The target was the transcription antitermination protein NusB: MGKSSINVWARRRARRALMQAVYAWQMTDGDVADIAAQFDGSEHLKRADEDYFNECLRGVLAGVDELDPLFEPYLDRRIDQLDYVERAILRAGSYEMKARLDVPVRVVIDEWVELAKRFGAQDSFRYINGVLDRVARDVRGTELAPATPSADNGLQQSPAQPGG

The starting nanobody, numbered sequentially along its chain: QVQLQESGGGLVQPGGSLRLSCAASGFTFKKYVMSWVRQAPGEGREWVSDIIGEFDIPFYADSVKGRFTIARDNVKNTLYLLMDSLKSDDTAVYYCARRDPGSRGSPALFAHWGQGTQVTVSS

This is the structural model for those sequences.
């Protein structure tokens, strides 16, 4: 239960705070500095990875025009009809998927889907999961697709054991 | 129909406290950001505080941070502003307002306002 456990929880708190900050930005027309200042020293960042939060917040808010096209093709409605919690999650999740290659893609999806499950409307987590899975295939495709062996003979179970 | 009704304003001495309330009806209260906005005589409207519905996340203008507390009761559909350490600069009409969903950009896109309640801080 060493430092990695503590870092994992601090990172999770940072994602929760990031979702809330992006949501607040969408609702209140604050700029990045104003949003960050409202969260600095607040209960929302208590025990959170503040560096991760601030880096990601800046990246999301500065890059919305590049992030929205990543998930927009996979929506069943226009972005402006998307619930603000779902919109915040898709923006922040897409950012982490694109910009934080040090975080495994399955972790990114699981963490943002868990926030949708916890804070989104009923069943929104399934919708979010489907959309983020599609974004991940576009942005992290080689990481998601299992390597297909280069076996010349798709003879199914060419066993690793010789004799067979 | 969206209706917002403020109450709780009045005359207080500097350093005093007031608690404003805003009764809301005609919409799903918890789904919206609720705001307090004030207007001093001869001035434009000044944003004071927001509280985000489903997360109860408060935000404050620098001029009131540490002195004012915004709260909401999503069961009673009521928004509150607890004002402490009041100063003469806080004298204004205080409005309860609802931010509409889908608005991106200026806070001036508030479409629904209450009638306001007067707060006067005078020695």
């Amino acid at each position: 239960m060493g430092k990695s456990s503590i870092n994992v929880w601090a990172r999770r708190r940072a994602r929760r705070a990031l979702m809330q900050a992006v949501y607040a930005w969408q609702m209140t027309d604050g700029d990045v500095a104003d949003i960050a200042a409202q969260f600095d020293g607040s209960e929302h960042l208590k025990r959170a990875d503040e560096d991760y939060f601030n880096e990601c917040l800046r990246g999301v808010l500065a890059g919305v025009d590049e992030l929205d096209p990543l998930f927009e093709p996979y929506l069943d409605r226009r972005i402006d009809q998307l619930d603000y919690v779902e919109r915040a999650i898709l923006r922040a999740g897409s950012y982490e998927m694109k910009a934080r290659l040090d975080v495994p893609v399955r972790v990114v999806i699981d963490e943002w889907v868990e926030l949708a499950k916890r804070f989104g409307a009923q069943d929104s987590f399934r919708y979010i999961n489907g959309v983020l899975d599609r974004v991940a295939r576009d942005v992290r495709g080689t990481e998601l697709a299992p390597a297909t062996p280069s076996a010349d003979n798709g003879l199914q179970q060419s066993p690793a054991q010789p004799g067979g | 129909q969206v209706q917002l009704q403020e109450s709780g304003g009045g005359l207080v001495q500097p350093g005093g406290s007031l608690r404003l309330s805003c009764a809301a009806s005609g919409f799903t209260f918890k789904k919206y950001v609720m705001s307090w906005v004030r207007q001093a005589p001869g001035e434009g409207r000044e944003w004071v505080s927001d509280i985000i519905g489903e997360f109860d996340i408060p935000f404050y203008a620098d001029s009131v941070k540490g002195r004012f507390t915004i709260a909401r009761d999503n069961v009673k559909n009521t928004l509150y502003l607890l004002m402490d350490s009041l100063k003469s600069d806080d004298t204004a009409v205080y409005y309860c307002a609802r931010r509409d969903p889908g608005s991106r950009g200026s806070p001036a896109l508030f479409a629904h306002w209450g009638q306001g309640t007067q707060v006067t801080v005078s020695s």

All structures and binding effects described here were computed, not measured.

## Candidate 1

The mutations Gly102→Trp/Ser103→Tyr/Pro107→Ser lay in the binder's CDR3 loop. Gly102 and Ser103 had made backbone hydrogen bonds to NusB's Tyr84, while Pro107 had no consistent partner. Predicted binding was reduced, so the starting nanobody remained the working design. No reliable binding position emerged, perhaps because the large rings disturbed the loop's approach.

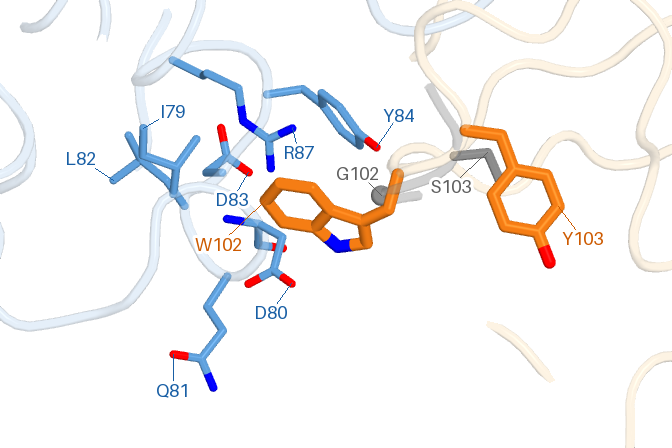
Gly102→Trp/Ser103→Tyr overlaid on the earlier pose near NusB's Asp83 and Tyr84, with old side chains gray, new ones orange and target residues blue. Throughout, dashed lines are the polar contacts of just the one model drawn; a bond that most other predictions lack is treated as absent in the text.

## Candidate 2

Phe55→Trp/Phe59→Met/Gly105→Asp altered CDR2 and CDR3. In CDR2, Phe55 had packed against NusB's Met19, Gln20, Tyr23, Val85 and Phe119, and Phe59 against the target's Ala24, Gln38 and Phe39. Gly105 had grazed NusB's Thr28 and Asp29. Computed binding went down, and the binder could not be placed with confidence. Tryptophan may have been too bulky, though its effect was not isolated.

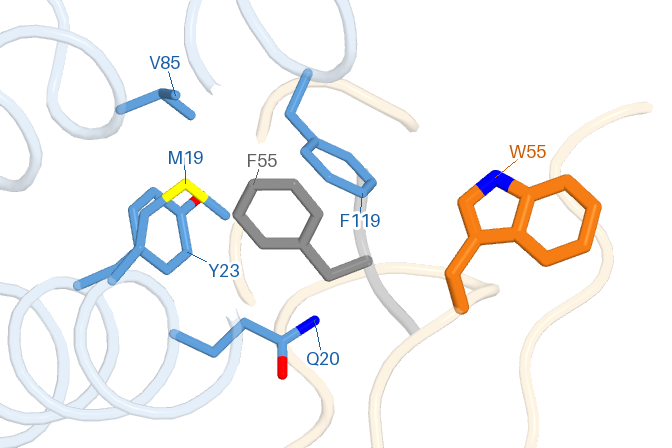
Phe55→Trp overlaid on the earlier pose among NusB's Met19, Gln20, Tyr23, Val85 and Phe119.

## Candidate 3

Ile57→Val/Ser103→Lys shortened a CDR2 side chain that had rested on NusB's Gln20 and His44, and replaced the serine bonded to the target's Tyr84. The pair reduced predicted binding. The resulting pose was too uncertain to reveal why.

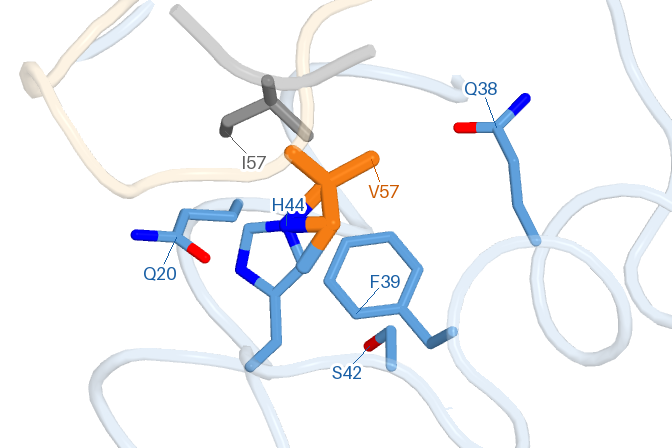
Ile57→Val beside NusB's Gln20, Phe39 and His44.

## Candidate 4

Next came Val33→Tyr/Arg99→Val/Ser103→Val. Val33 in CDR1 had leaned on NusB's Met27, Arg99 in CDR3 on its Thr28, and Ser103 had bonded to its Tyr84. Computed binding went down, with no dependable arrangement of the complex. One possibility is that tyrosine crowded a space suited to valine.

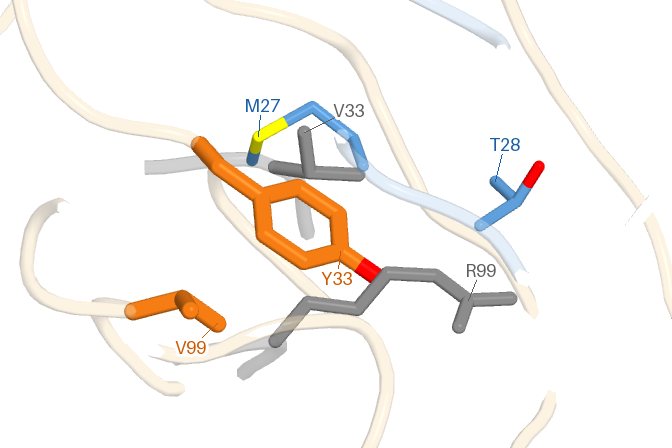
Val33→Tyr/Arg99→Val near NusB's Met27 and Thr28.

## Candidate 5

Phe55→Leu/Ile57→Val/Gly105→Arg changed the ring lying among NusB's Tyr23, Val85 and Phe119, the isoleucine on its Gln20 and His44, and the glycine near its Thr28 and Asp29. Predicted binding was greatly improved, and this became the working design.

Leu55 kept most of the ring's partners, Val57 packed against NusB's Gln20, Ala24 and Phe39, and Arg105 formed a salt bridge with the target's Asp34. Elsewhere in the binder, Ile52 reached NusB's Met27 and Thr28, Glu54 gained a backbone hydrogen bond to its Tyr23, and Gly102 lost the bond to its Tyr84. Smaller nonpolar side chains may have let CDR2 settle more closely against the target's helices. No single mutation could be credited, and Val57 had also appeared in candidate 3.

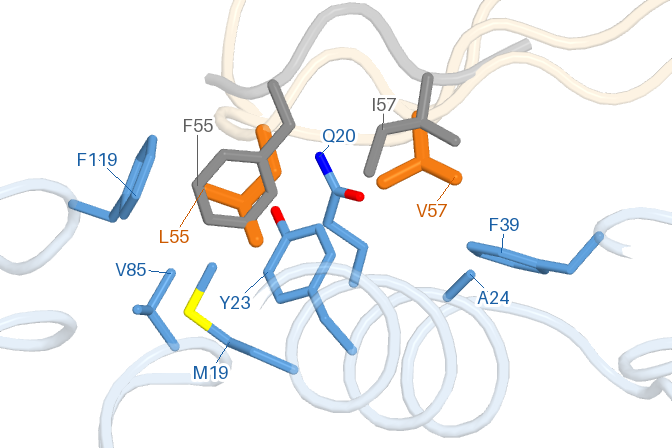
Phe55→Leu/Ile57→Val among NusB's Gln20, Tyr23, Ala24, Phe39, Val85 and Phe119.

## Candidate 6

Lys31→Gln/Pro58→Ile replaced a CDR1 lysine that had brushed NusB's Met27 and Asp83, and a CDR2 proline packed against the target's His44. Computed binding went down sharply. Gln31 only skimmed NusB's Met27, while Ile58 made a backbone hydrogen bond to its His44. Removing a positive charge near an aspartate may have mattered, but these modest changes hardly explained so large a drop.

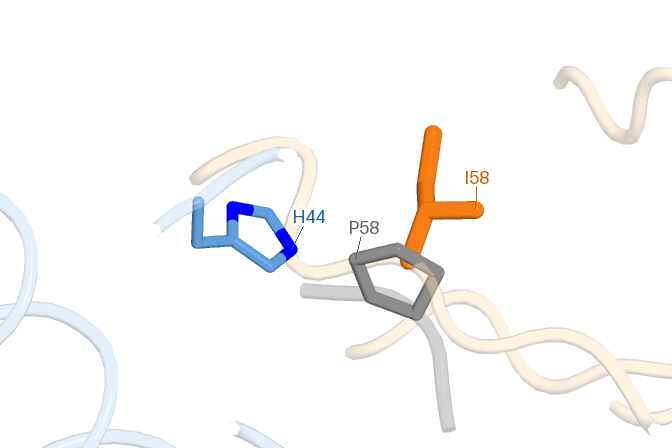
Pro58→Ile next to NusB's His44.

## Candidate 7

Asp100→Pro/Ser103→Val/Ala108→Asp was confined to CDR3. Asp100 had lightly touched NusB's Met27, and Ser103 its Met27, Thr28 and Asp29, whereas Ala108 had no regular contact. Predicted binding was reduced. Of the new residues, only Val103 grazed the target, at Thr28. The binder's Arg99 gained packing there, but its Pro101 came away from NusB's Met27 and Tyr84, suggesting that a second, adjacent proline had bent the loop unfavorably.

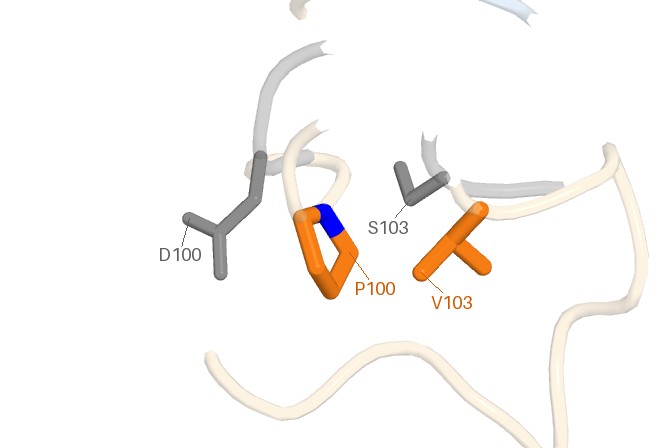
Asp100→Pro/Ser103→Val, with no target residue close enough to draw.

## Candidate 8

Pro58→Glu/Ser103→Val exchanged the proline on NusB's His44 and the serine at the edge of its Met27, Thr28 and Asp29. Computed binding went up, and both mutations joined the working design.

The new residues made only glancing contacts, Glu58 with NusB's Gln38 and His44, and Val103 with its Met27 and Thr28. However, the binder's Lys31 gained a salt bridge to the target's Asp83, and Val33 gained packing against the target's Thr28. The benefit was therefore probably indirect, through a shift in how the loops sat. Val103 had also appeared in candidates 4 and 7, so it did not guarantee a gain.

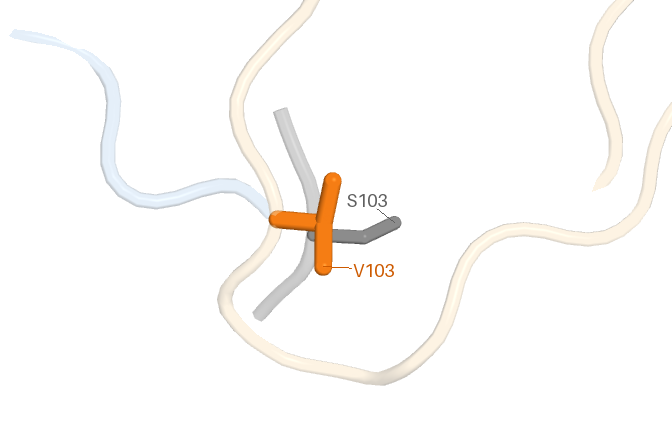
Ser103→Val, with no NusB residue near enough to show.

## Candidate 9

In Phe29→Leu/Glu54→Pro, the CDR1 phenylalanine had lacked a stable target contact. Glu54 had made a backbone hydrogen bond to NusB's Tyr23 while sitting near the like charge of its Asp83. The mutations reduced predicted binding. Leu29 remained unengaged, Pro54 packed against the target's Tyr23, and the binder's Gly53 took over the hydrogen bond. The Lys31 salt bridge disappeared, which may have outweighed any relief from charge repulsion.

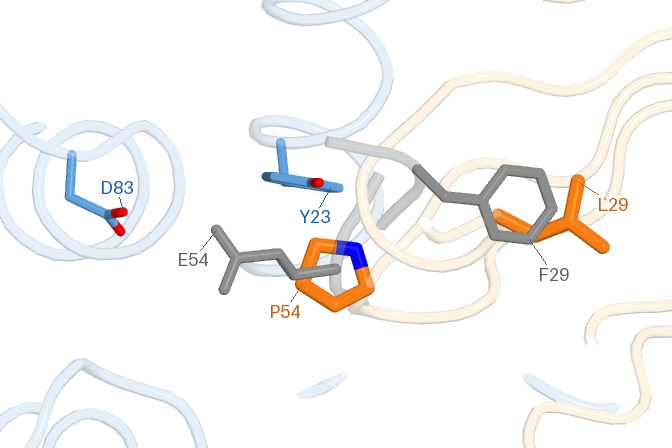
Phe29→Leu/Glu54→Pro with NusB's Tyr23 and Asp83.

## Candidate 10

Glu54→Pro/Glu58→Ile removed two CDR2 glutamates, one bonded to NusB's Tyr23 and one brushing its Gln38 and His44. Computed binding went down. Pro54 and Gly53 behaved as in candidate 9, and Ile58 made a backbone hydrogen bond to the target's His44. The Lys31 salt bridge vanished again, along with Val33's packing against NusB's Thr28. The repetition cast suspicion on Pro54, although it was never tested alone.

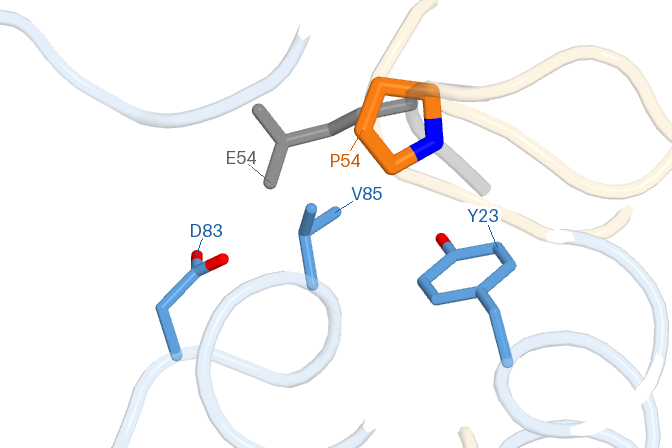
Glu54→Pro near NusB's Tyr23, Asp83 and Val85.

## Candidate 11

Tyr32→Glu/Leu55→Lys introduced charges into CDR1 and CDR2. Tyr32 had just reached NusB's Met27, while Leu55 had nestled among the target's Met19, Gln20, Tyr23, Val85 and Phe119. Predicted binding was greatly reduced, and no trustworthy pose remained. A likely contributor was the cost of stripping water from a charged lysine to place it on a mostly nonpolar patch.

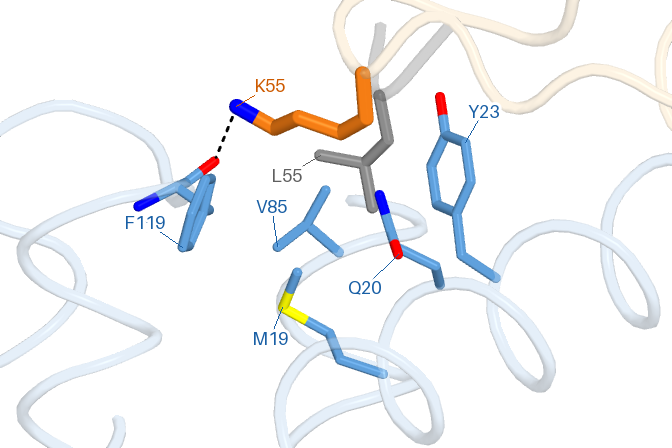
Leu55→Lys among NusB's Met19, Gln20, Tyr23, Val85 and Phe119.

## Candidate 12

Lys31→Gly/Val57→Asn/Arg105→Asn spanned all three loops. Lys31 had paired with NusB's Asp83, and Val57 had covered its Gln20, Ala24 and Phe39. Arg105, no longer in its earlier salt bridge, had merely grazed the target's Thr28 and Gln38. Computed binding went down steeply.

Gly31 only brushed NusB's Met27, and Asn105 found no lasting partner. Asn57 packed against the target's Gln20 and bonded to its backbone, but left the other two residues. Although binder positions 55 and 58 gained backbone hydrogen bonds, Val33, Ile52 and Phe59 each lost some packing. The added polar bonds apparently could not replace the salt bridge and nonpolar contact.

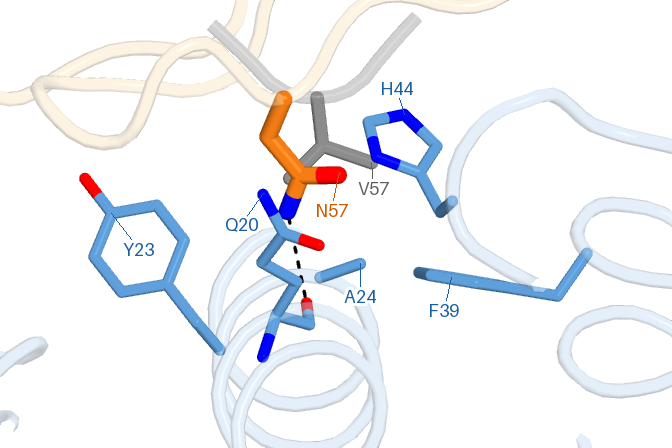
Val57→Asn beside NusB's Gln20, Ala24 and Phe39.

## Candidate 13

Arg99→Lys/Arg104→Asn replaced two CDR3 arginines at NusB's Thr28, the first touching it lightly and the second bonded to it backbone to backbone. Predicted binding was reduced. Lys99 had no consistent contact, and Asn104 only skimmed the target's Asp29. The binder's Pro101 and Gly102 lost their hold on NusB's Met27, as did Val33 on Thr28. The arginines may have supported the loop shape that these contacts required.

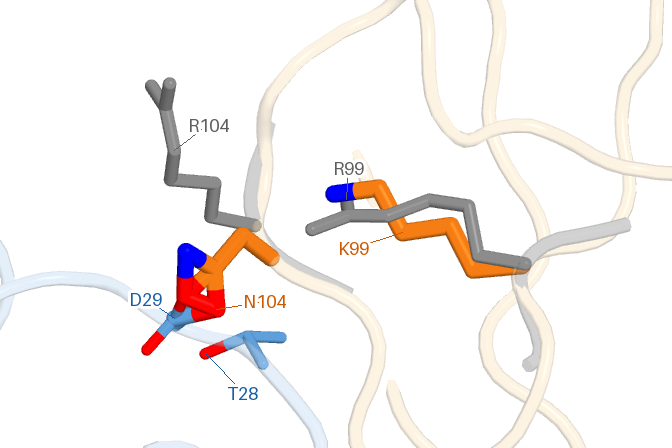
Arg99→Lys/Arg104→Asn near NusB's Thr28 and Asp29.

## Candidate 14

Leu55→Met/Val57→Phe kept both CDR2 positions nonpolar. Leu55 had occupied the patch around NusB's Tyr23 and Val85, and Val57 the surface of its Gln20, Ala24 and Phe39. Computed binding went down markedly. Met55 lost the target's Val85, Phe57 added its His44, and the binder's Val33 and Ile52 lost packing around NusB's Met27 and Thr28. The larger ring may have propped the surfaces apart, suggesting that shape mattered as well as hydrophobicity.

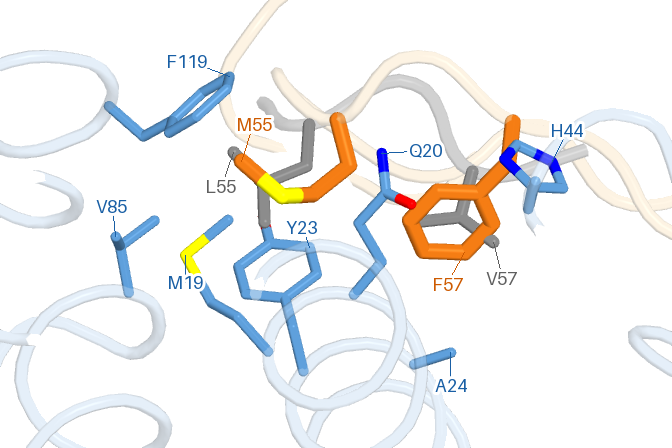
Leu55→Met/Val57→Phe among NusB's Gln20, Tyr23, Ala24, His44 and Val85.

## Candidate 15

Asp50→Tyr/Glu54→Thr/Arg99→Gln altered CDR2 and CDR3. Asp50 and Arg99 had both brushed NusB's Thr28, and Glu54 had bonded to its Tyr23. Predicted binding was strongly reduced, leaving the binder's placement uncertain. Tyrosine might have crowded the interface, but there were no reliable contacts to establish a cause.

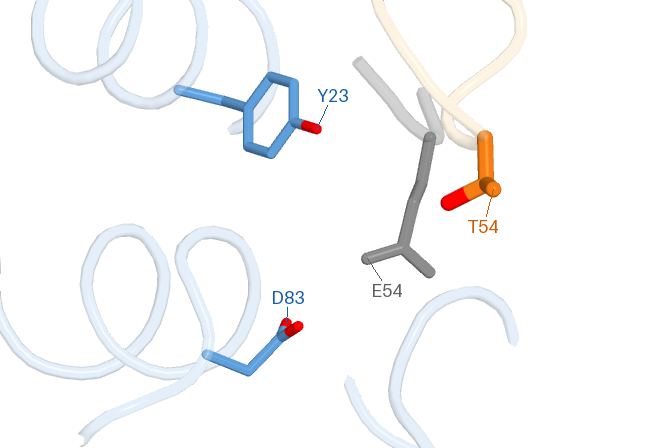
Glu54→Thr beside NusB's Tyr23 and Asp83.

## Candidate 16

Gly53→Trp/Val57→Trp put two large rings into CDR2. Gly53 had lain lightly against NusB's Tyr23 and Met27, and Val57 had packed against its Gln20, Ala24 and Phe39. Computed binding went far down, and the complex had no well-defined pose. There was probably too little room for tryptophan at one or both positions.

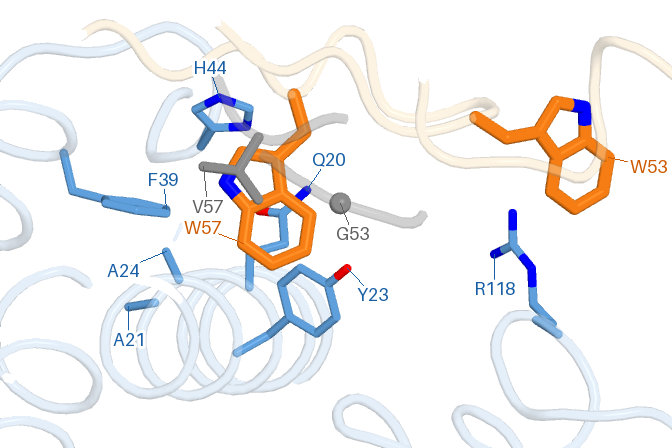
Gly53→Trp/Val57→Trp near NusB's Gln20, Tyr23, Ala24 and Phe39.

## Candidate 17

Gly102→Arg/Arg104→Tyr changed CDR3 residues whose backbones had bonded to those of NusB's Met27 and Thr28, respectively. Predicted binding was greatly reduced. Arg102 kept its bond, added another to the backbone of the target's Gln26, and formed a salt bridge with its Asp29. Tyr104 packed against NusB's Gly30 but lost the bond to Thr28, which the binder's Val33 also stopped packing against. Those losses may have outweighed the gains, though the contacts did not explain the size of the drop.

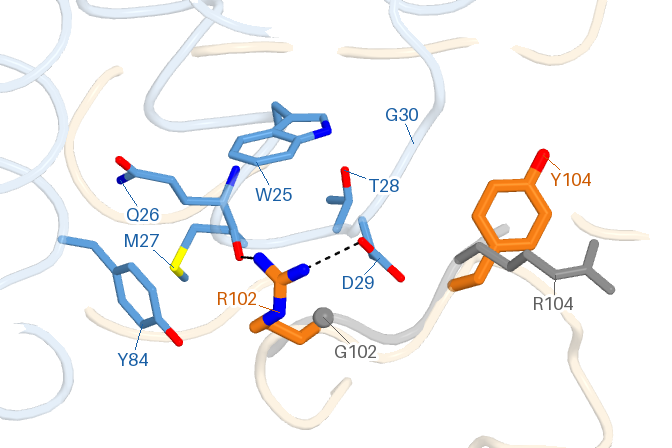
Gly102→Arg/Arg104→Tyr along NusB's Gln26, Met27, Thr28, Asp29 and Gly30.

## The final design

Candidate 8 was the best overall, carrying Phe55→Leu/Ile57→Val/Pro58→Glu/Ser103→Val/Gly105→Arg. Its interface was modelled confidently, and its predicted binding was greatly improved over the start.

Its sequence: QVQLQESGGGLVQPGGSLRLSCAASGFTFKKYVMSWVRQAPGEGREWVSDIIGELDVEFYADSVKGRFTIARDNVKNTLYLLMDSLKSDDTAVYYCARRDPGVRRSPALFAHWGQGTQVTVSS

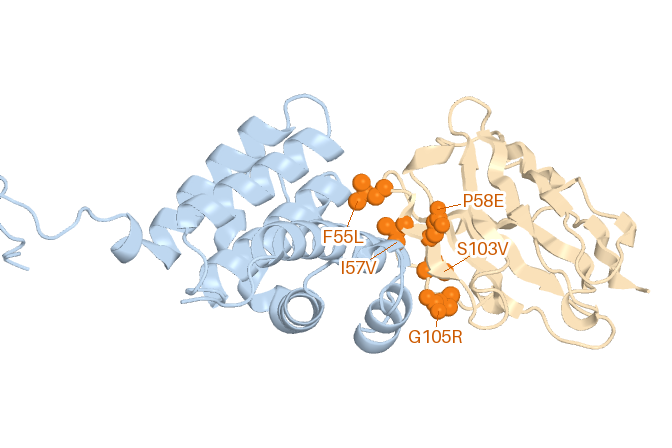
The whole final complex, with NusB pale blue, the binder pale orange and side chains differing from the start as orange spheres.

## What NusB wanted from a binder

The predictions favored a compact, nonpolar CDR2 against NusB's helices. Leu55 suited the patch around the target's Tyr23, Val85 and Phe119, while a small Val57 and an aromatic Phe59 shared its Ala24 and Phe39. The binder's aliphatic Val33 and Ile52 covered NusB's Met27 and Thr28, and Pro101 rested on its Met27 and Tyr84.

Around this core, they favored a positive Lys31 opposite the target's Asp83, and backbone hydrogen bonds from the binder's Glu54, Tyr60, Gly102 and Arg104 to NusB's Tyr23, Gln38, Met27 and Thr28, respectively. The binder's Glu58, Val103 and Arg105 made little direct contact.

Because mutations always came in groups, the warnings remained tentative. The predictions disfavored charge at binder position 55, large rings at 53, 55 or 57, a polar residue at 57, proline at 54 or 100, and replacing Lys31, Arg99, Gly102 or Arg104. New hydrogen bonds or salt bridges did not rescue predicted binding when packing against NusB's Thr28 was lost.